The surface this binder covers is a mostly helical patch on the ATP-cone domain of NrdR, a transcriptional repressor from Oceanobacillus iheyensis. It lies largely toward the domain's C-terminal end and mixes hydrophobic side chains with polar and charged ones.

The target sequence is: LIVVKKDGVRQEFSREKLMRGLIRACEKRPVALETIESIALEVEKKLRNAGNPEVSSNSIGEMVMELLSKVDEVSYVRFASVYRQFKDITV

The starting design, a 64-residue minibinder, is: MSRAMREVLSLVEQVKNEDDDRKKADFLIQAFNTTGQFQADNPDKIEEGRAADLLFIETANRYI

The two are predicted to dock like this:
Amino acid sequence: LIVVKKDGVRQEFSREKLMRGLIRACEKRPVALETIESIALEVEKKLRNAGNPEVSSNSIGEMVMELLSKVDEVSYVRFASVYRQFKDITV
Amino acid sequence: MSRAMREVLSLVEQVKNEDDDRKKADFLIQAFNTTGQFQADNPDKIEEGRAADLLFIETANRYI
Repeated sequence: LIVVKKDGVRQEFSREKLMRGLIRACEKRPVALETIESIALEVEKKLRNAGNPEVSSNSIGEMVMELLSKVDEVSYVRFASVYRQFKDITV
Repeated sequence: MSRAMREVLSLVEQVKNEDDDRKKADFLIQAFNTTGQFQADNPDKIEEGRAADLLFIETANRYI
């Protein structure tokens, strides 16, 4: 599964990179590590079930924001701020 | 100044006057959605869209 970033750079999808971004967004928030893990797994599951070997990083960002908005609104804003600043998912 | 930009500035002011992090986040989510919608509706207003993005980013980073 390949992630295509906004600048055209291609990277293999990494659940660990997604986990690091989520942990950073949830820093000092009441969000259990197990919840963060379930978000990352749900994102990966949705991407692999779509059957497309490639996915845009924008799609991943939107999936994360949707799930995170249901978990903790402050963490959602932190993730959205990073996403808006870089216009992409960073590693 | 567009109606959308006036709305974003009002939301930012509400964030500044709010002590509760959850309520601040709610105002910022509204600002995020408003800036996104403005840019979708007005792709030709590049500088105003960029200003709206920076305002959201700076407010979120400072108050959250």

Each mutant below is built on the best design so far, the incumbent, and compared with it. Replacements are always in the binder. Both the structures and the effects on binding are computed, and it would take experiments to confirm them.

We begin with aspartate 53 to asparagine, in helix 3. The starting design has no reliable placement on the target, so none of its residues, Asp53 included, can be assigned contacts. When the replacement is modeled, the stability of the complex is about the same, and the start remains the incumbent. The placement is still uncertain, which suggests that removing this negative charge is not enough to settle it.

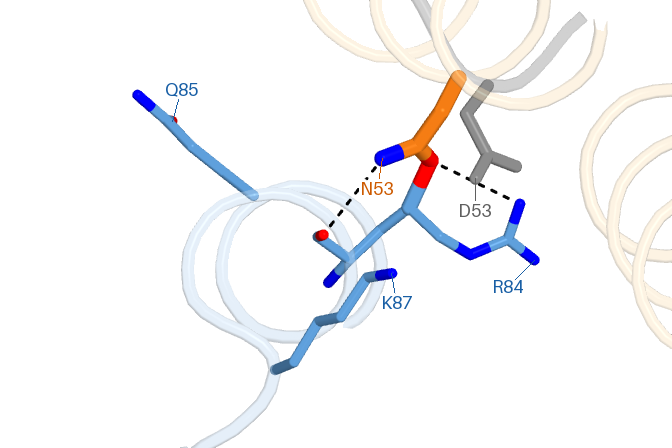
Aspartate 53 to asparagine, with the old side chain in gray, the new one in orange, and the target's Arg84, Gln85 and Lys87 in blue. Here and below, any dashes link polar atoms that lie close in one sampled model; some don't hold up in repeat predictions, and the text doesn't count them.

The next mutant pairs leucine 28 to isoleucine, in helix 2, with isoleucine 64 to valine, at the C-terminus. In the prediction it looks like a worse binder than the incumbent. One replacement moves a branch closer to the backbone and the other trims a carbon, but the loss cannot be pinned on either.

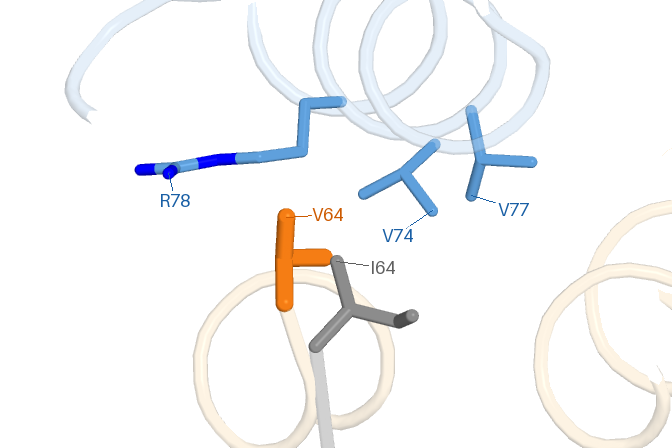
Isoleucine 64 to valine, shown with the target's Val74, Val77 and Arg78.

Phenylalanine 32 to isoleucine trades an aromatic ring in helix 2 for a smaller, branched side chain. The computed call on binding is a loss. There are no trustworthy contacts to explain it, though the ring may offer a broad packing face that isoleucine lacks.

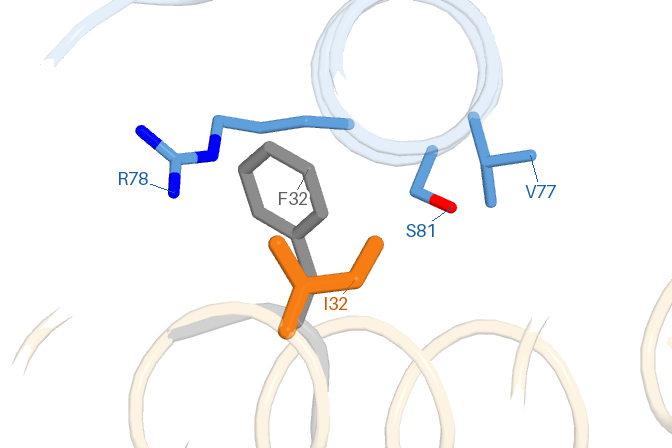
Phenylalanine 32 to isoleucine, with the old binder laid onto the new pose and the target's Val77, Arg78 and Ser81 drawn.

Threonine 35 to glutamine, in helix 2, comes together with isoleucine 64 to methionine. Predicted recognition of the target is poorer than in the incumbent. Both replacements exchange a compact, branched side chain for a longer, more flexible one. The complex remains ill-defined, and their effects cannot be separated.

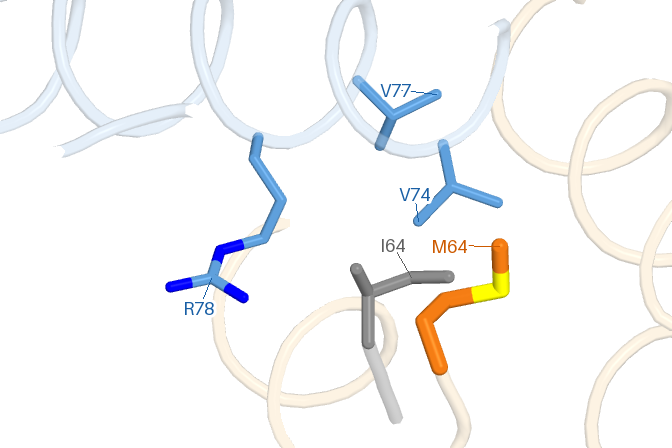
Isoleucine 64 to methionine, shown with the target's Val74, Val77 and Arg78.

Phenylalanine 32 to isoleucine returns, now with isoleucine 57 to glutamine in helix 3. When the pair is modeled, the complex is destabilized, again without a dependable structure. Ile32 is already unfavorable alone, so this says little about a polar side chain at position 57.

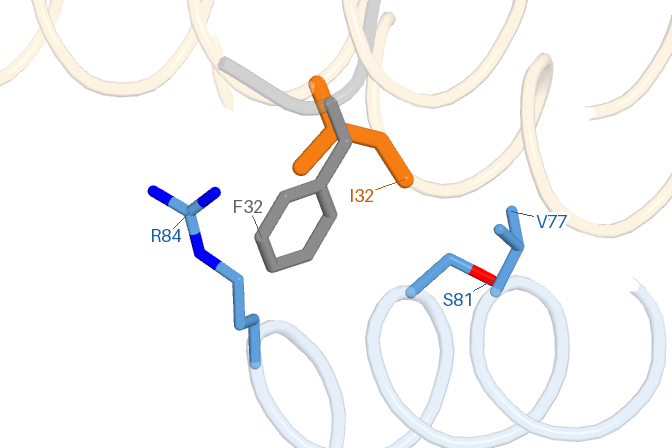
Phenylalanine 32 to isoleucine, with the old binder superimposed on the new pose and the target's Val77, Ser81 and Arg84 drawn.

Asparagine 61 to histidine puts an imidazole ring in place of an amide in helix 3. As modeled, this mutant looks like neither a better nor a worse binder than the incumbent. Both groups can donate and accept hydrogen bonds, which may account for the tie, although the docking is too uncertain to check.

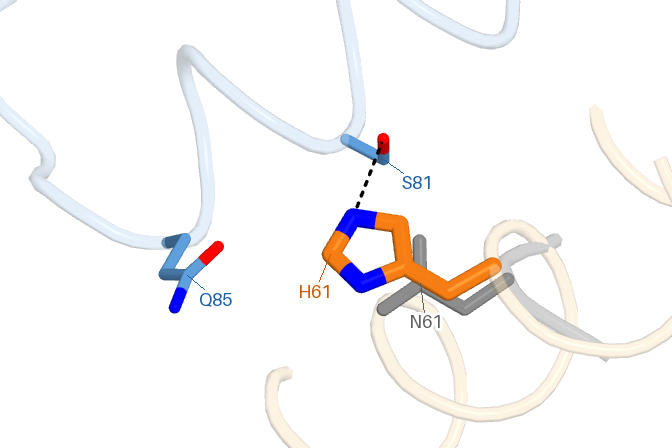
Asparagine 61 to histidine, shown with the target's Ser81 and Gln85.

Aspartate 53 to glutamine removes a charge and lengthens the side chain by one carbon. The predicted effect on binding is a loss. Asparagine removes the same charge at no apparent cost, so length or geometry may be the difference, but no reliable contacts show how.

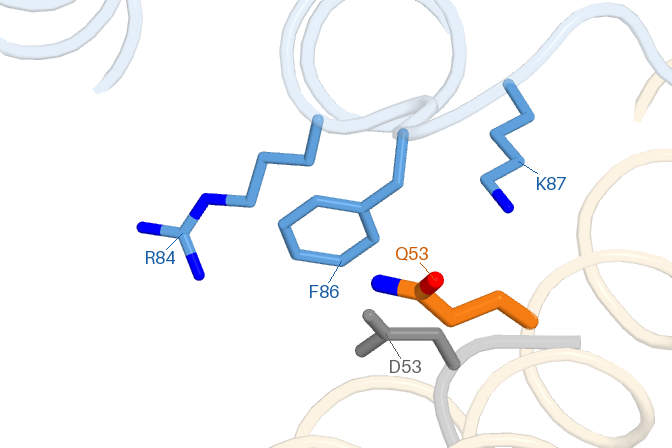
Aspartate 53 to glutamine, shown with the target's Arg84, Phe86 and Lys87.

Glutamine 39 to valine puts a short hydrophobic side chain late in helix 2. Computed recognition of the target is about equal to the incumbent's, so the starting design stays. With neither version settled on the target, the tie tells us little about what this position could contribute.

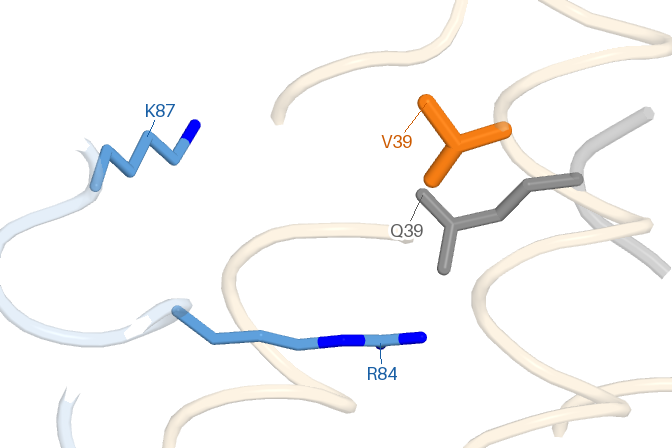
Glutamine 39 to valine, shown with the target's Arg84 and Lys87.

Aspartate 26 to arginine reverses a charge in helix 2. When it is modeled, the complex is greatly stabilized, and this mutant becomes the incumbent. The binder now has a well-defined position, with Arg26 resting against the target's Glu73 and forming a salt bridge to it. A likely reading is that aspartate repels this glutamate, whereas arginine attracts it and has the length to reach it. Arg26 is carried forward.

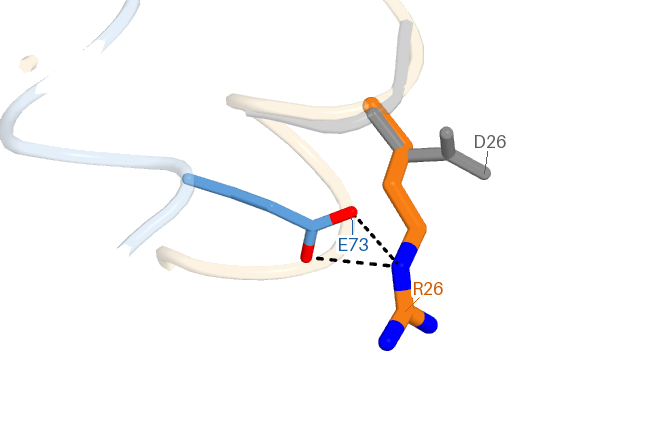
Aspartate 26 to arginine, shown with the target's Glu73.

Phenylalanine 32 to tyrosine adds a hydroxyl to the ring. In the incumbent, Phe32 lies against the target's Met65, Ala80 and Arg84, with a backbone hydrogen bond to that arginine. The mutant is predicted to be a worse binder. Tyr32 keeps the same partners, so the contacts do not explain the drop. Possibly the hydroxyl loses access to water and gains nothing in return.

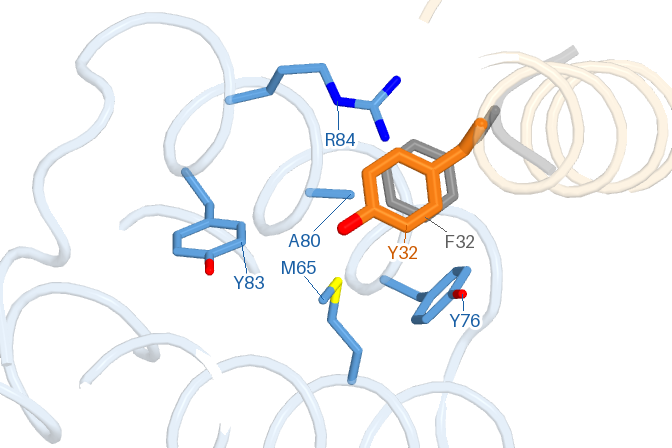
Phenylalanine 32 to tyrosine, shown with the target's Met65, Tyr76, Ala80, Tyr83 and Arg84.

Isoleucine 29 to tyrosine alters a helix 2 residue that nestles against the target's Glu73, Tyr76 and Val77. The computed call on binding is a large loss. Of those partners, Tyr29 keeps only Tyr76. A bigger side chain need not touch more of the target, and this long, flat ring probably cannot fit the contour that isoleucine follows.

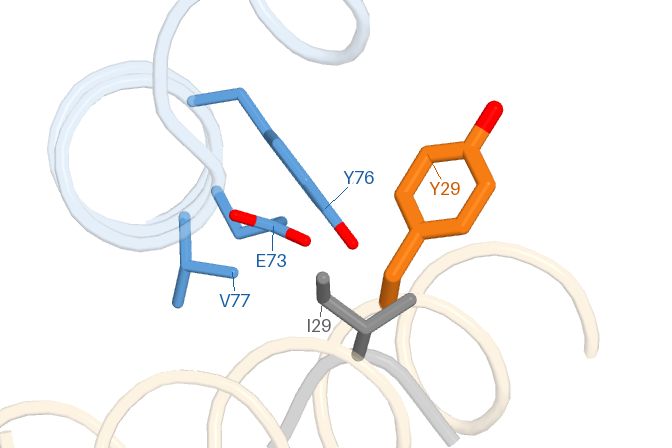
Isoleucine 29 to tyrosine, shown with the target's Glu73, Tyr76 and Val77.

Isoleucine 29 to valine shortens the same side chain where it meets the target's Glu73, Tyr76 and Val77. Predicted recognition is poorer than in the incumbent. Val29 reaches only Tyr76, and the binder's Arg26 also loses its packing against Glu73. Taken with the tyrosine result, this suggests a site with a narrow tolerance for size in either direction.

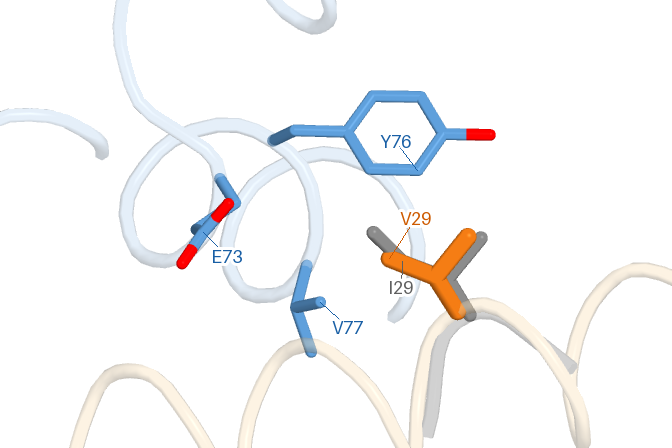
Isoleucine 29 to valine, shown with the target's Glu73, Tyr76 and Val77.

Phenylalanine 32 to tryptophan enlarges the ring that sits against the target's Met65, Ala80 and Arg84. The modeled complex is severely destabilized, and the binder can no longer be placed reliably. The fused ring system is probably too bulky here. Since isoleucine and tyrosine also fall short, the site appears to suit both the shape and the nonpolar character of phenylalanine.

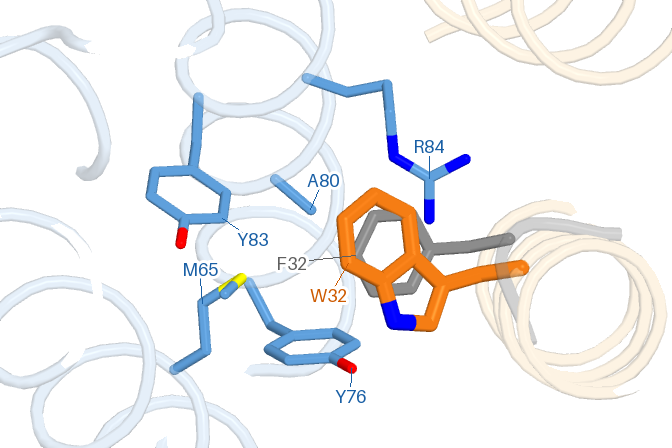
Phenylalanine 32 to tryptophan, shown with the target's Met65, Tyr76, Ala80, Tyr83 and Arg84.

Isoleucine 57 to leucine moves the branch point of a helix 3 side chain that touches the target's Arg84 and Gln85. In the prediction, this looks like a far worse binder than the incumbent. Leu57 leaves those residues for the target's Ser81, and the binder's Asn61 loses its hydrogen bond to that serine. The same atoms in a different arrangement seem to give up useful packing and disturb a neighbor too.

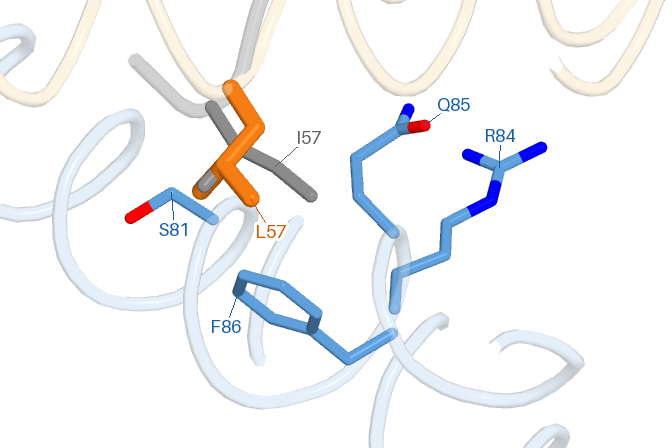
Isoleucine 57 to leucine, shown with the target's Ser81, Arg84, Gln85 and Phe86.

Isoleucine 64 to leucine makes the same exchange in the terminal loop, where Ile64 contacts the target's Val74, Val77 and Arg78. The computed call on binding is a gain, and Leu64 joins Arg26 in the incumbent. Leucine stays against the valines and trades packing on Arg78 for a backbone hydrogen bond to it, while the binder's Phe56 picks up contact with Val77. Moving the branch away from the backbone may let this end of the binder seat more closely.

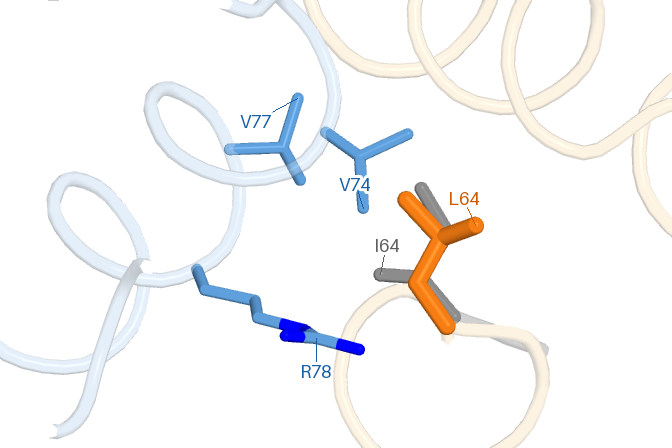
Isoleucine 64 to leucine, shown with the target's Val74, Val77 and Arg78.

Alanine 25 to valine is combined with aspartate 53 to leucine. Ala25, in helix 2, sits against the target's Glu73 and Val74, while Asp53 leans on the target's Arg84 and forms salt bridges with it and with Lys87. Predicted recognition is far poorer than in the incumbent, and the binder's position becomes uncertain. Valine may crowd a close approach between the proteins, or leucine may be a poor substitute for the salt bridges. This mutant cannot distinguish the two.

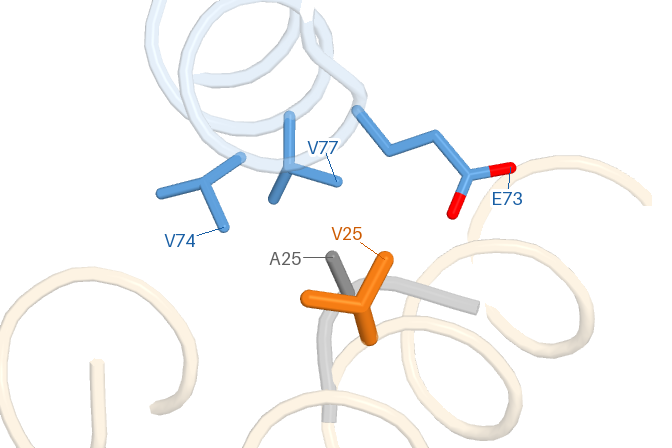
Alanine 25 to valine, shown with the target's Glu73, Val74 and Val77.

Arginine 22 to aspartate is combined with aspartate 53 to methionine. Arg22, in helix 2, only grazes the target's Arg29, Glu73 and Val74, while Asp53 has its salt bridges to the target's Arg84 and Lys87. When the pair is modeled, the complex is stabilized, and both replacements are kept.

Asp22 forms a salt bridge with the target's Arg29, though it also lies near the negative charge of the target's Asp72. Met53 gives up the salt bridges but still lies along Arg84. Elsewhere, the binder's Phe32 gains contact with the target's Tyr76, and its Ile57 with the target's Ser81. Arg84 gains a hydrogen bond with the binder's Gln39, while losing one with Thr35 and the backbone bond with Phe32. Turning repulsion into attraction at Arg29 may help, as may methionine's flexibility, but neither replacement is tested alone.

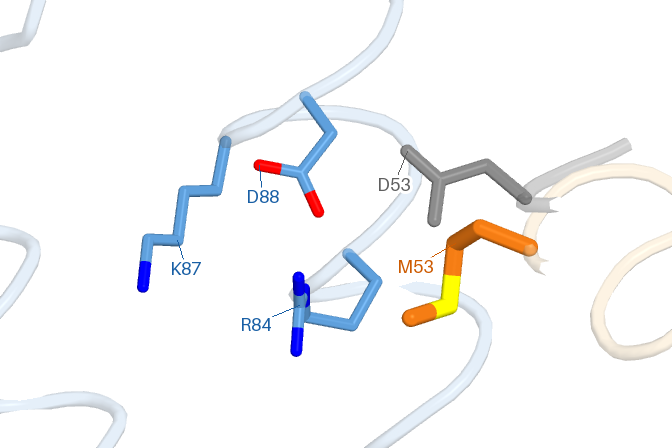
Aspartate 53 to methionine, shown with the target's Arg84, Lys87 and Asp88.

That mutant is the best of the series and is predicted to bind far better than the start. It differs from the start by Asp22, Arg26, Met53 and Leu64.

Its sequence is: MSRAMREVLSLVEQVKNEDDDDKKARFLIQAFNTTGQFQADNPDKIEEGRAAMLLFIETANRYL

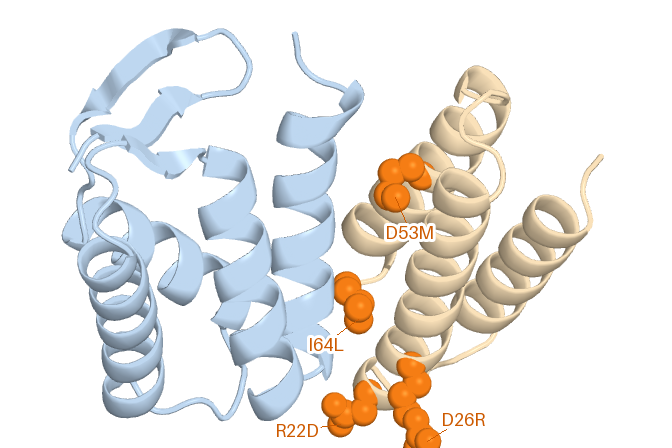
The whole final complex, with the target in pale blue, the binder in pale orange, and the side chains that differ from the start as orange spheres.

Against this target, the predictions favor a closely fitted hydrophobic face on helices 2 and 3. They prefer isoleucine at 29 against the target's Glu73, Tyr76 and Val77, phenylalanine at 32 against its Met65, Tyr76, Ala80 and Arg84, and isoleucine at 57 against its Ser81, Arg84 and Gln85. Leucine at 64 extends the face over the target's Val74 and Val77. The binder's Ala25, Leu28, Arg50, Leu54 and Phe56 supply further packing, and its Gln39 and Asn61 hydrogen bond to the target's Arg84 and Ser81, respectively.

Around that face, the predictions favor complementary charge. Arginine in place of aspartate at 26, near the target's Glu73, gives the largest predicted gain. It is not among the final design's contacts, so removing the acid may matter as much as adding the base. Aspartate at 22, facing the target's Arg29, and methionine at 53 are favored as a pair.

The predictions argue against an acid at 26, valine or tyrosine at 29, isoleucine, tyrosine or tryptophan at 32, leucine at 57, and valine at 25 combined with leucine at 53. Even conservative replacements need judging site by site, since isoleucine to leucine is predicted to help at 64 and to hurt badly at 57.